The target was coenzyme PQQ synthesis protein D (PqqD) from Intrasporangiaceae: MKVQRWEATDELLRDGEAAILIRGNVVRLTELSTVIYLLTDRAIDVRDLADQLESRFGVPTDDSTLRKTNDAVAELIRYGILRRA

The starting binder was a nanobody of 124 residues: QVQLVESGGGLVQPGGSLRLSCAASGFSSWISFLAWFRQAPGKEREGVSWLSTSSGSTTYVDSVKDRFTISRHNANNTVYLQMNMLKPEDTAIYYCAAFWSVVDTFSEDDVDYWGQGTQVTVSS

This is the structural model for those sequences.
């Protein structure tokens, strides 16, 4: 599966965490999801995304990197930050 | 495997102070927040304070603002709750909690890991 971020109306990066203005809403991202946002400026396969997240954040506790990355992507799609590409 | 172990609870007089500790182990960098919750007798568990693991920013519920301070020792993943000017209303079991989130918002429903709790009793 490939994913890509939506074009935001505005972005503010502060202390490694982004605030995204998209469709009239401000969404504050955590550090991990800010990295996801930065890596999804073009479409990326979720497996490749998981590899990059593992390189930066290590393996998630009690879960696989791929499964946790899929969970993060699903939530970010629900918030309107990412889309399937 | 994740473990959260609270300590430092006890009996204290009104106006007194206690410092709670939570030793956290088995975590990866995927955890976004560390928090303290409490549950008073006959009441629902409520959030008290939480700390972002990336920015270090801290948040407090209004009832404990200016009396409680959350802090963290990064080297050993220990989180503290310094409780000053304690009131009988602060009597509760205090729980350490850890959770992951994609957004910087707080919800009890998002908690992934709970400690076993430590009793704090404020009584004259």
């Amino acid at each position: 599966m490939k994913v890509q971020r939506w074009e935001a109306t505005d972005e503010l990066l502060r202390d490694g965490e982004a605030a995204i203005l998209i469709r009239g809403n401000v969404v504050r991202l955590t550090e991990l999801s800010t990295v996801i946002y930065l890596l999804t400026d073009r479409a990326i396969d979720v497996r490749d995304l998981a590899d990059q997240l593992e390189s930066r954040f290590g393996v998630p506790t009690d879960d696989s990197t791929l499964r946790k990355t899929n969970d993060a992507v699903a939530e970010l799609i629900r918030y309107g930050i990412l889309r399937r590409a | 495997q994740v473990q959260l172990v609270e300590s430092g609870g006890g009996l204290v007089q009104p106006g007194g102070s206690l410092r709670l500790s939570c030793a956290a182990s088995g975590f990866s960098s995927w955890i976004s927040f560390l928090a303290w919750f409490r549950q008073a007798p006959g009441k629902e568990r409520e959030g008290v304070s939480w700390l972002s693991t990336s920015s270090g920013s801290t948040t407090y519920v209004d009832s404990v603002k200016d009396r409680f301070t959350i802090s963290r020792h990064n080297a050993n993943n220990t989180v503290y709750l310094q409780m000053n000017m304690l009131k009988p209303e602060d009597t509760a079991i205090y729980y350490c909690a850890a959770f992951w989130s994609v957004v910087d918002t707080f919800s009890e429903d998002d908690v992934d890991y709970w400690g076993q709790g430590t009793q704090v009793t404020v009584s004259s």

The site on the target comprised helical residues (E31–S33, L53, F57 and a stretch from T65 to Y79), strand residues (E17, V27, R28) and loops (L29–T30, G58–D62). The nanobody's CDR1 lay near target F57–T61, its CDR2 near E17 and E31, and its CDR3 between R28 and the helix bearing A72. Residues are numbered sequentially along each chain, not by an antibody scheme. All structures and binding outcomes were computed, and none has been measured. Each step made substitutions in the working design, the best binder up to that point.

Introduced into the starting binder, S to N at position 55 was predicted to be neutral for binding. Both side chains only grazed target E17, so this CDR2 position gained no new partner. The serine was kept.

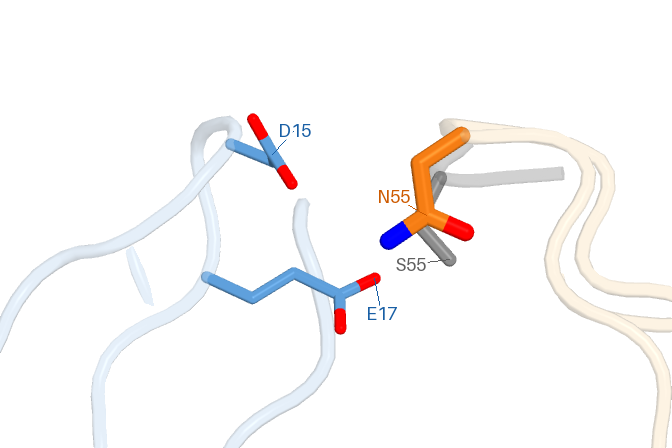
Binder S to N at position 55 with target D15 and E17; in the close-ups the old side chain is gray, the new one orange and the target's residues blue. Only one of the repeated predictions is pictured each time, with dashes for its possible hydrogen bonds; the description keeps to bonds found in a majority of the models.

The predicted outcome for S to N at position 54 was a wash. The serine hydrogen-bonded to target E17 and rested against E31, whereas the asparagine bonded to E31 instead. One acidic partner had apparently been traded for an equivalent one, and the serine stayed.

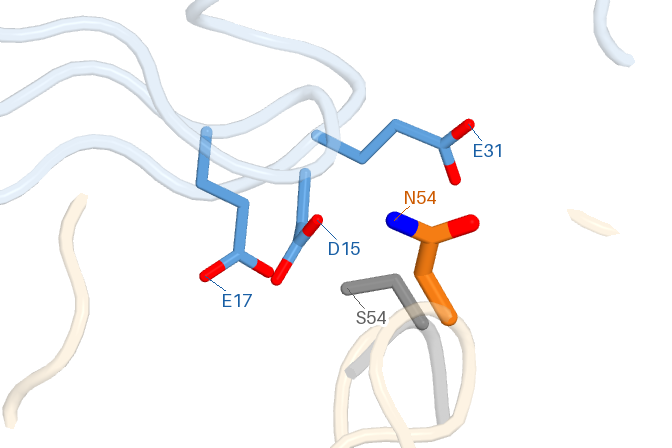
Binder S to N at position 54, with target D15, E17 and E31.

With S to K at position 55, the complex was expected to form about as readily as before. The lysine reached target D15 and hydrogen-bonded to its backbone, but formed no salt bridge, while binder V102 lost a hydrogen bond to target T30. These changes may have cancelled, and the lysine was not adopted.

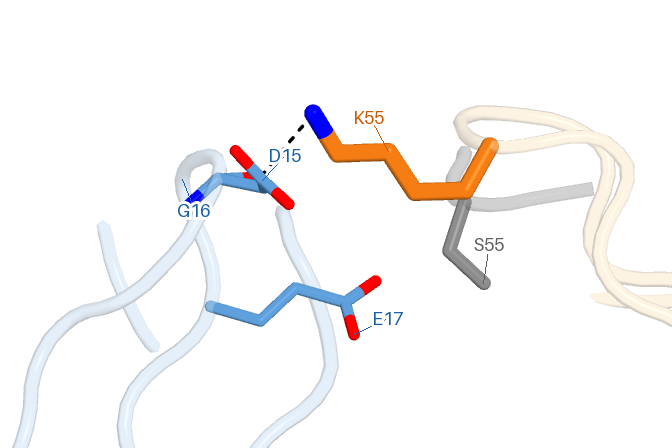
Binder S to K at position 55, with target D15, G16 and E17.

Together, S to N at position 29 and D to E at position 104 seemed to help predicted binding, and both entered the working design. In CDR1, N29 touched target F57 as the serine had. In CDR3, the longer E104 kept the backbone hydrogen bond to target R28 and lost the salt bridge, but now also lay against target E17 and T30. The broader contact may have contributed, although neither substitution was tested alone.

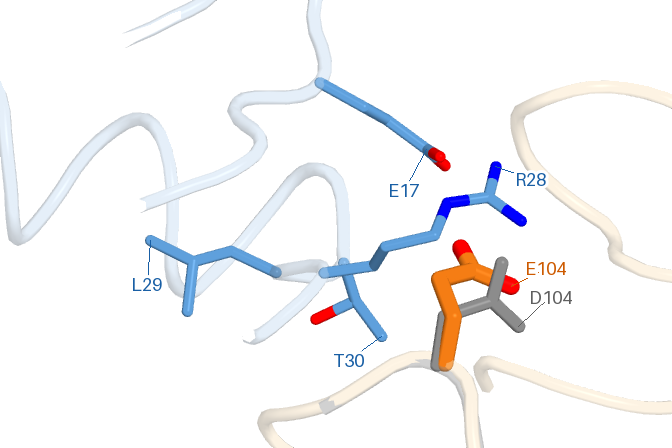
Binder D to E at position 104, with target E17, R28, L29 and T30.

Changing V to N at position 102 and Y to I at position 113 sent predicted binding far down, and both were dropped. The valine had nestled among target S33, A72, E75, L76 and Y79. The asparagine hydrogen-bonded to E75 but left L76 and Y79, suggesting that polar bonds were poor compensation for nonpolar contact here. Position 113 also lost its faint touch on target T61 and D62, so the cost could not be apportioned.

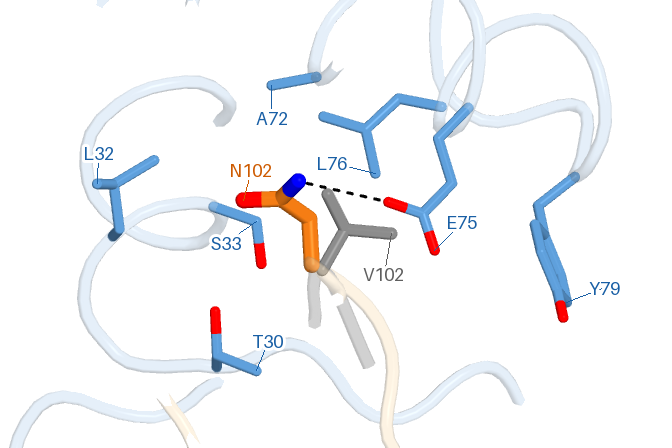
Binder V to N at position 102, with target residues including S33, A72, E75, L76 and Y79.

Introduced together, F to Y at position 99 and T to I at position 105 were a predicted improvement, and both were carried forward. Neither CDR3 position held a steady contact with the target before or after. Binder E104 moved away from target T30 and the like-charged E17, but the contacts offered no clear explanation.

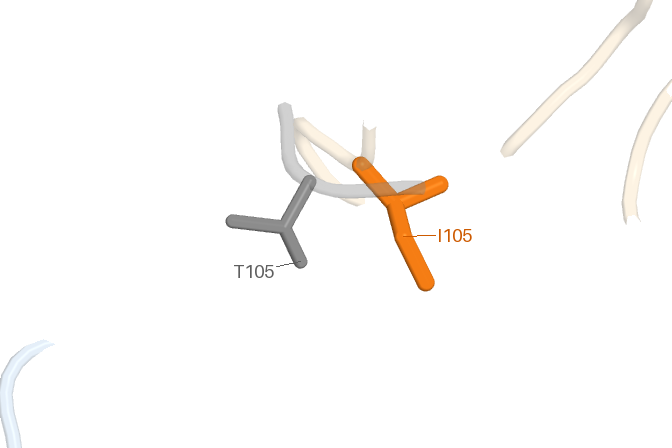
Binder T to I at position 105, with no target residue close enough to be drawn.

Against this working design, the computed outcome for W to V at position 100 was a large loss. The tryptophan had lain across target K68, D71 and A72, while the valine made no lasting contact. A broad ring was probably needed to reach this helix, and W100 remained.

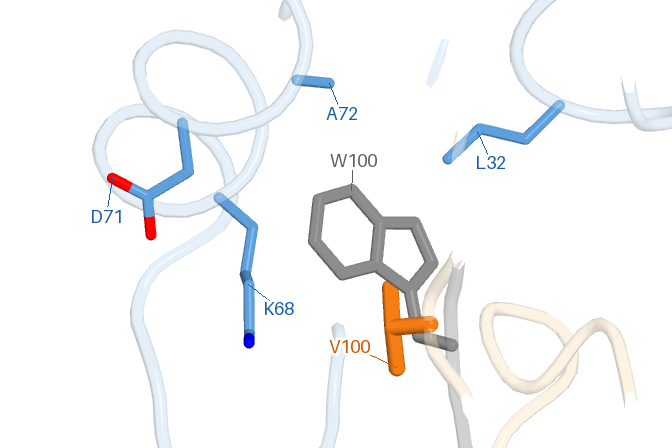
Binder W to V at position 100, with target L32, K68, D71 and A72.

With S to D at position 52 and V to D at position 102, the complex was predicted to form far less readily, and the pair was discarded. D52 brought a negative charge near target E17, which the serine had only brushed. D102 retained the backbone hydrogen bonds but lost target Y79 and sat close to E75. Repulsion at either place was plausible, as was the cost of putting a charge in the valine's largely nonpolar pocket.

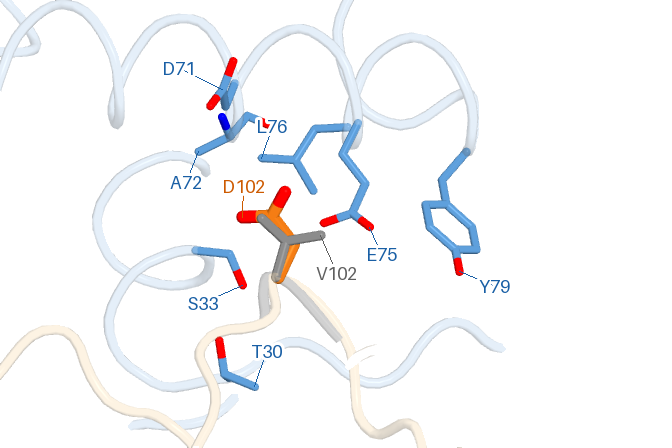
Binder V to D at position 102, with target residues including S33, A72, E75, L76 and Y79.

The combination of S to G at position 52 and S to E at position 54 seemed to hurt modelled binding and was not kept. The glycine no longer touched the target. The glutamate gave up the hydrogen bond to target E17 and placed its charge near both E17 and E31, a likely source of repulsion, though its effect was not isolated.

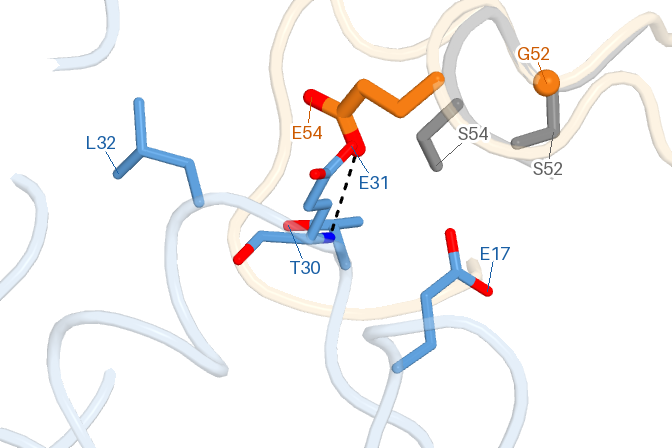
Binder S to G at position 52 and S to E at position 54, with target E17, T30, E31 and L32.

Substituting S to I at position 28 and S to D at position 54 brought predicted binding down, and both serines stayed. D54 met the same acidic target pair as the glutamate had. I28 lost the serine's contact with target P60 and its backbone hydrogen bond to T61, while neighbouring CDR1 residues formed new hydrogen bonds. Either substitution could have been responsible.

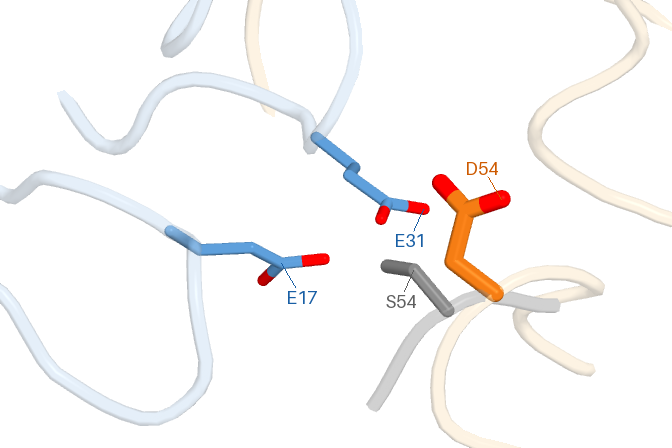
Binder S to D at position 54, with target E17 and E31.

Introduced alone, F to M at position 33 was a predicted setback. The CDR1 phenylalanine had rested against target T30, and the methionine made no persistent contact. The rigid ring probably held that position better than a flexible chain could, and it was retained.

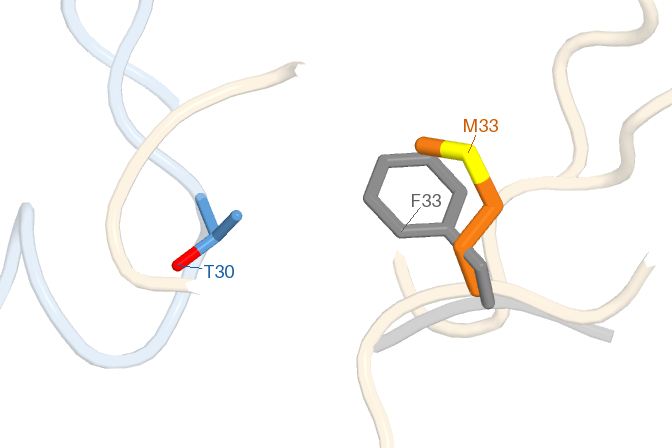
Binder F to M at position 33, with target T30.

The predicted outcome for V to N at position 103 was a large loss, and the valine was kept. It had touched both target V27 and Y79. The asparagine gained a hydrogen bond to Y79 but lost V27, and binder V102 no longer pressed against target S33. Nonpolar contact appeared to matter more than the new bond.

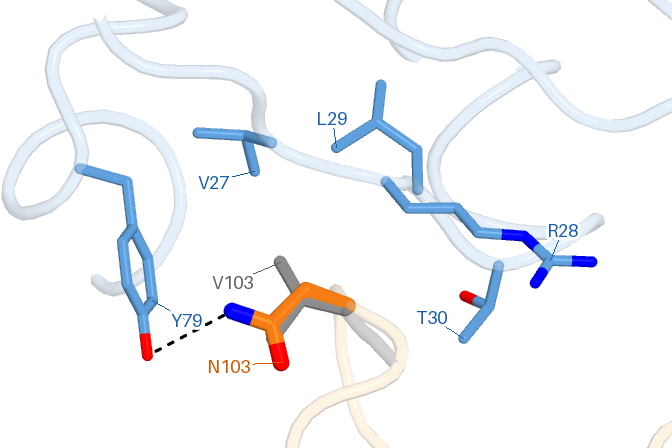
Binder V to N at position 103, with target V27, R28, L29, T30 and Y79.

With S to T at position 55 and S to Q at position 101, the complex was expected to form far less readily, and neither was adopted. T55 settled against target E17, and Q101 preserved the serine's backbone hydrogen bond to target T30. Binder W30 lost target T65, but the contacts did not account for so large a decline. Since position 55 had tolerated other residues, crowding by the glutamine was a possible but unproven cause.

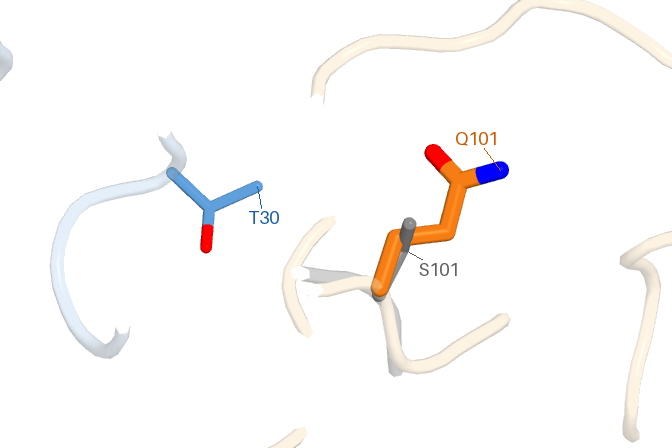
Binder S to Q at position 101, with target T30.

The substitution V to T at position 103 seemed to hurt predicted binding severely and was also dropped. Threonine has nearly the shape of valine, with a hydroxyl replacing one methyl group. Like the asparagine, it kept target Y79 but lost V27, and binder V102 again eased away from target S33. This strengthened the inference that the position needed a nonpolar side chain.

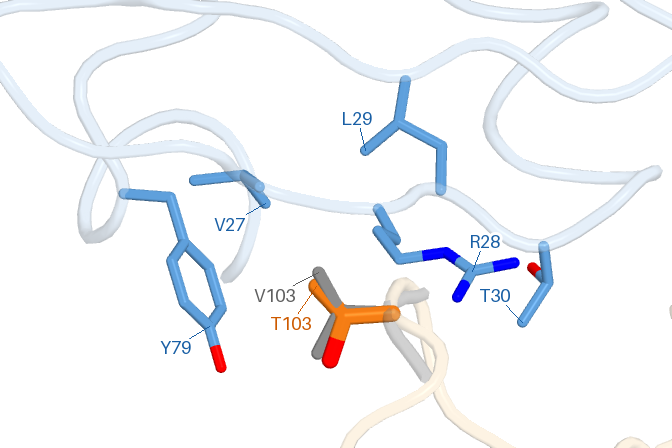
Binder V to T at position 103, with target V27, R28, L29, T30 and Y79.

Changing N to W at position 29 and W to Q at position 30 put predicted binding far below that of the working design, which was retained. Binder W30 had filled a pocket lined by target L32, L53, F57, P60, T65 and K68, hydrogen-bonding to the backbone of G58. W29 took over these contacts, leaving Q30 to skim target E31. The contacts alone did not explain the decline, though seating the ring from the adjacent position may have strained CDR1.

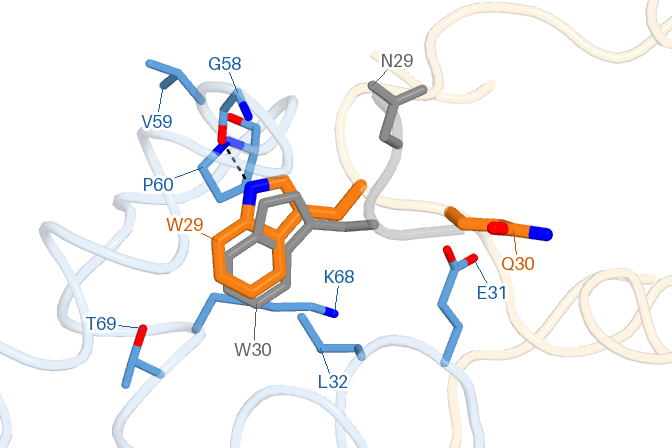
Binder N to W at position 29 and W to Q at position 30, with target residues including E31, L32, G58, P60 and K68.

Introduced alone, W to F at position 30 was a major predicted setback, and the tryptophan stayed. The complex could not be modelled reliably, so the phenylalanine's contacts were uncertain. Its smaller ring would fill less of the pocket and lacks the NH that could bond to target G58, either of which might have mattered.

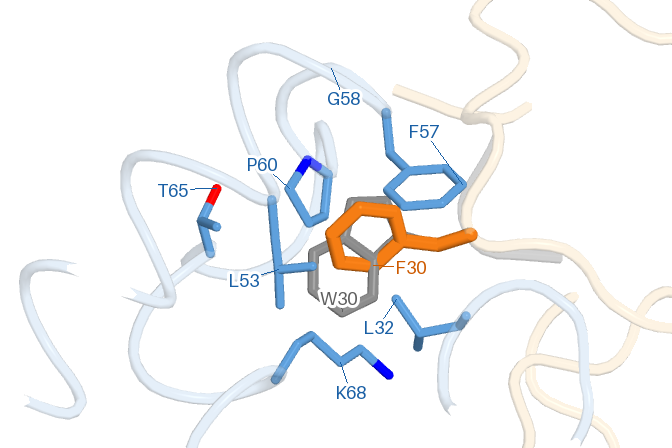
Binder W to F at position 30, with target residues including L32, L53, F57, G58 and P60.

The predicted outcome for S to K at position 52 was a gain, and the lysine joined the working design. Where the serine had scarcely reached target E17, the lysine formed a salt bridge with it. That attraction apparently outweighed its proximity to the positively charged target R28.

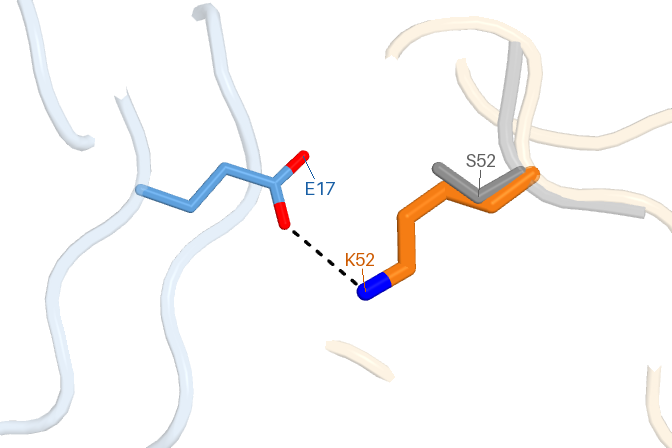
Binder S to K at position 52, with target E17.

The best design overall carried N29, K52, Y99, E104 and I105, and was predicted to bind far better than the starting nanobody. Its interface was modelled with confidence and included a salt bridge from binder E104 to target R28.

Its sequence was: QVQLVESGGGLVQPGGSLRLSCAASGFSNWISFLAWFRQAPGKEREGVSWLKTSSGSTTYVDSVKDRFTISRHNANNTVYLQMNMLKPEDTAIYYCAAYWSVVEIFSEDDVDYWGQGTQVTVSS

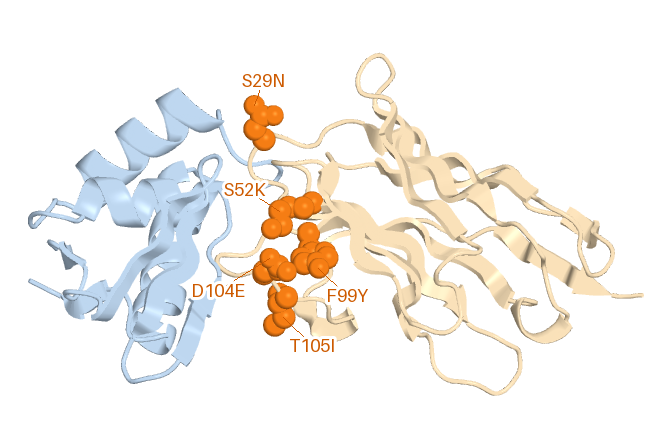
The whole final complex, with the target pale blue, the binder pale orange and the side chains that differ from the start shown as orange spheres.

The predictions favored an interface built on nonpolar anchors: binder W30 in the pocket around target L32, L53 and F57, binder W100 across the helix at target K68–A72, and binder F33 against target T30. They favored valine at binder position 103, between target V27 and Y79, and probably at 102, beside target L76, with the CDR3 backbone bonded to target R28 and T30. Facing the acidic target E17 and E31, they favored lysine at binder position 52 and a neutral hydrogen-bond donor at 54, while 55 appeared tolerant. Binder N29, Y99, E104 and I105 were supported only in pairs. The predictions disfavored shrinking or shifting the aromatic anchors and making the valines polar. On the evidence of paired substitutions, they also argued against glutamine at binder position 101 and acidic side chains near target E17, E31 or E75 at positions 52, 54 and 102.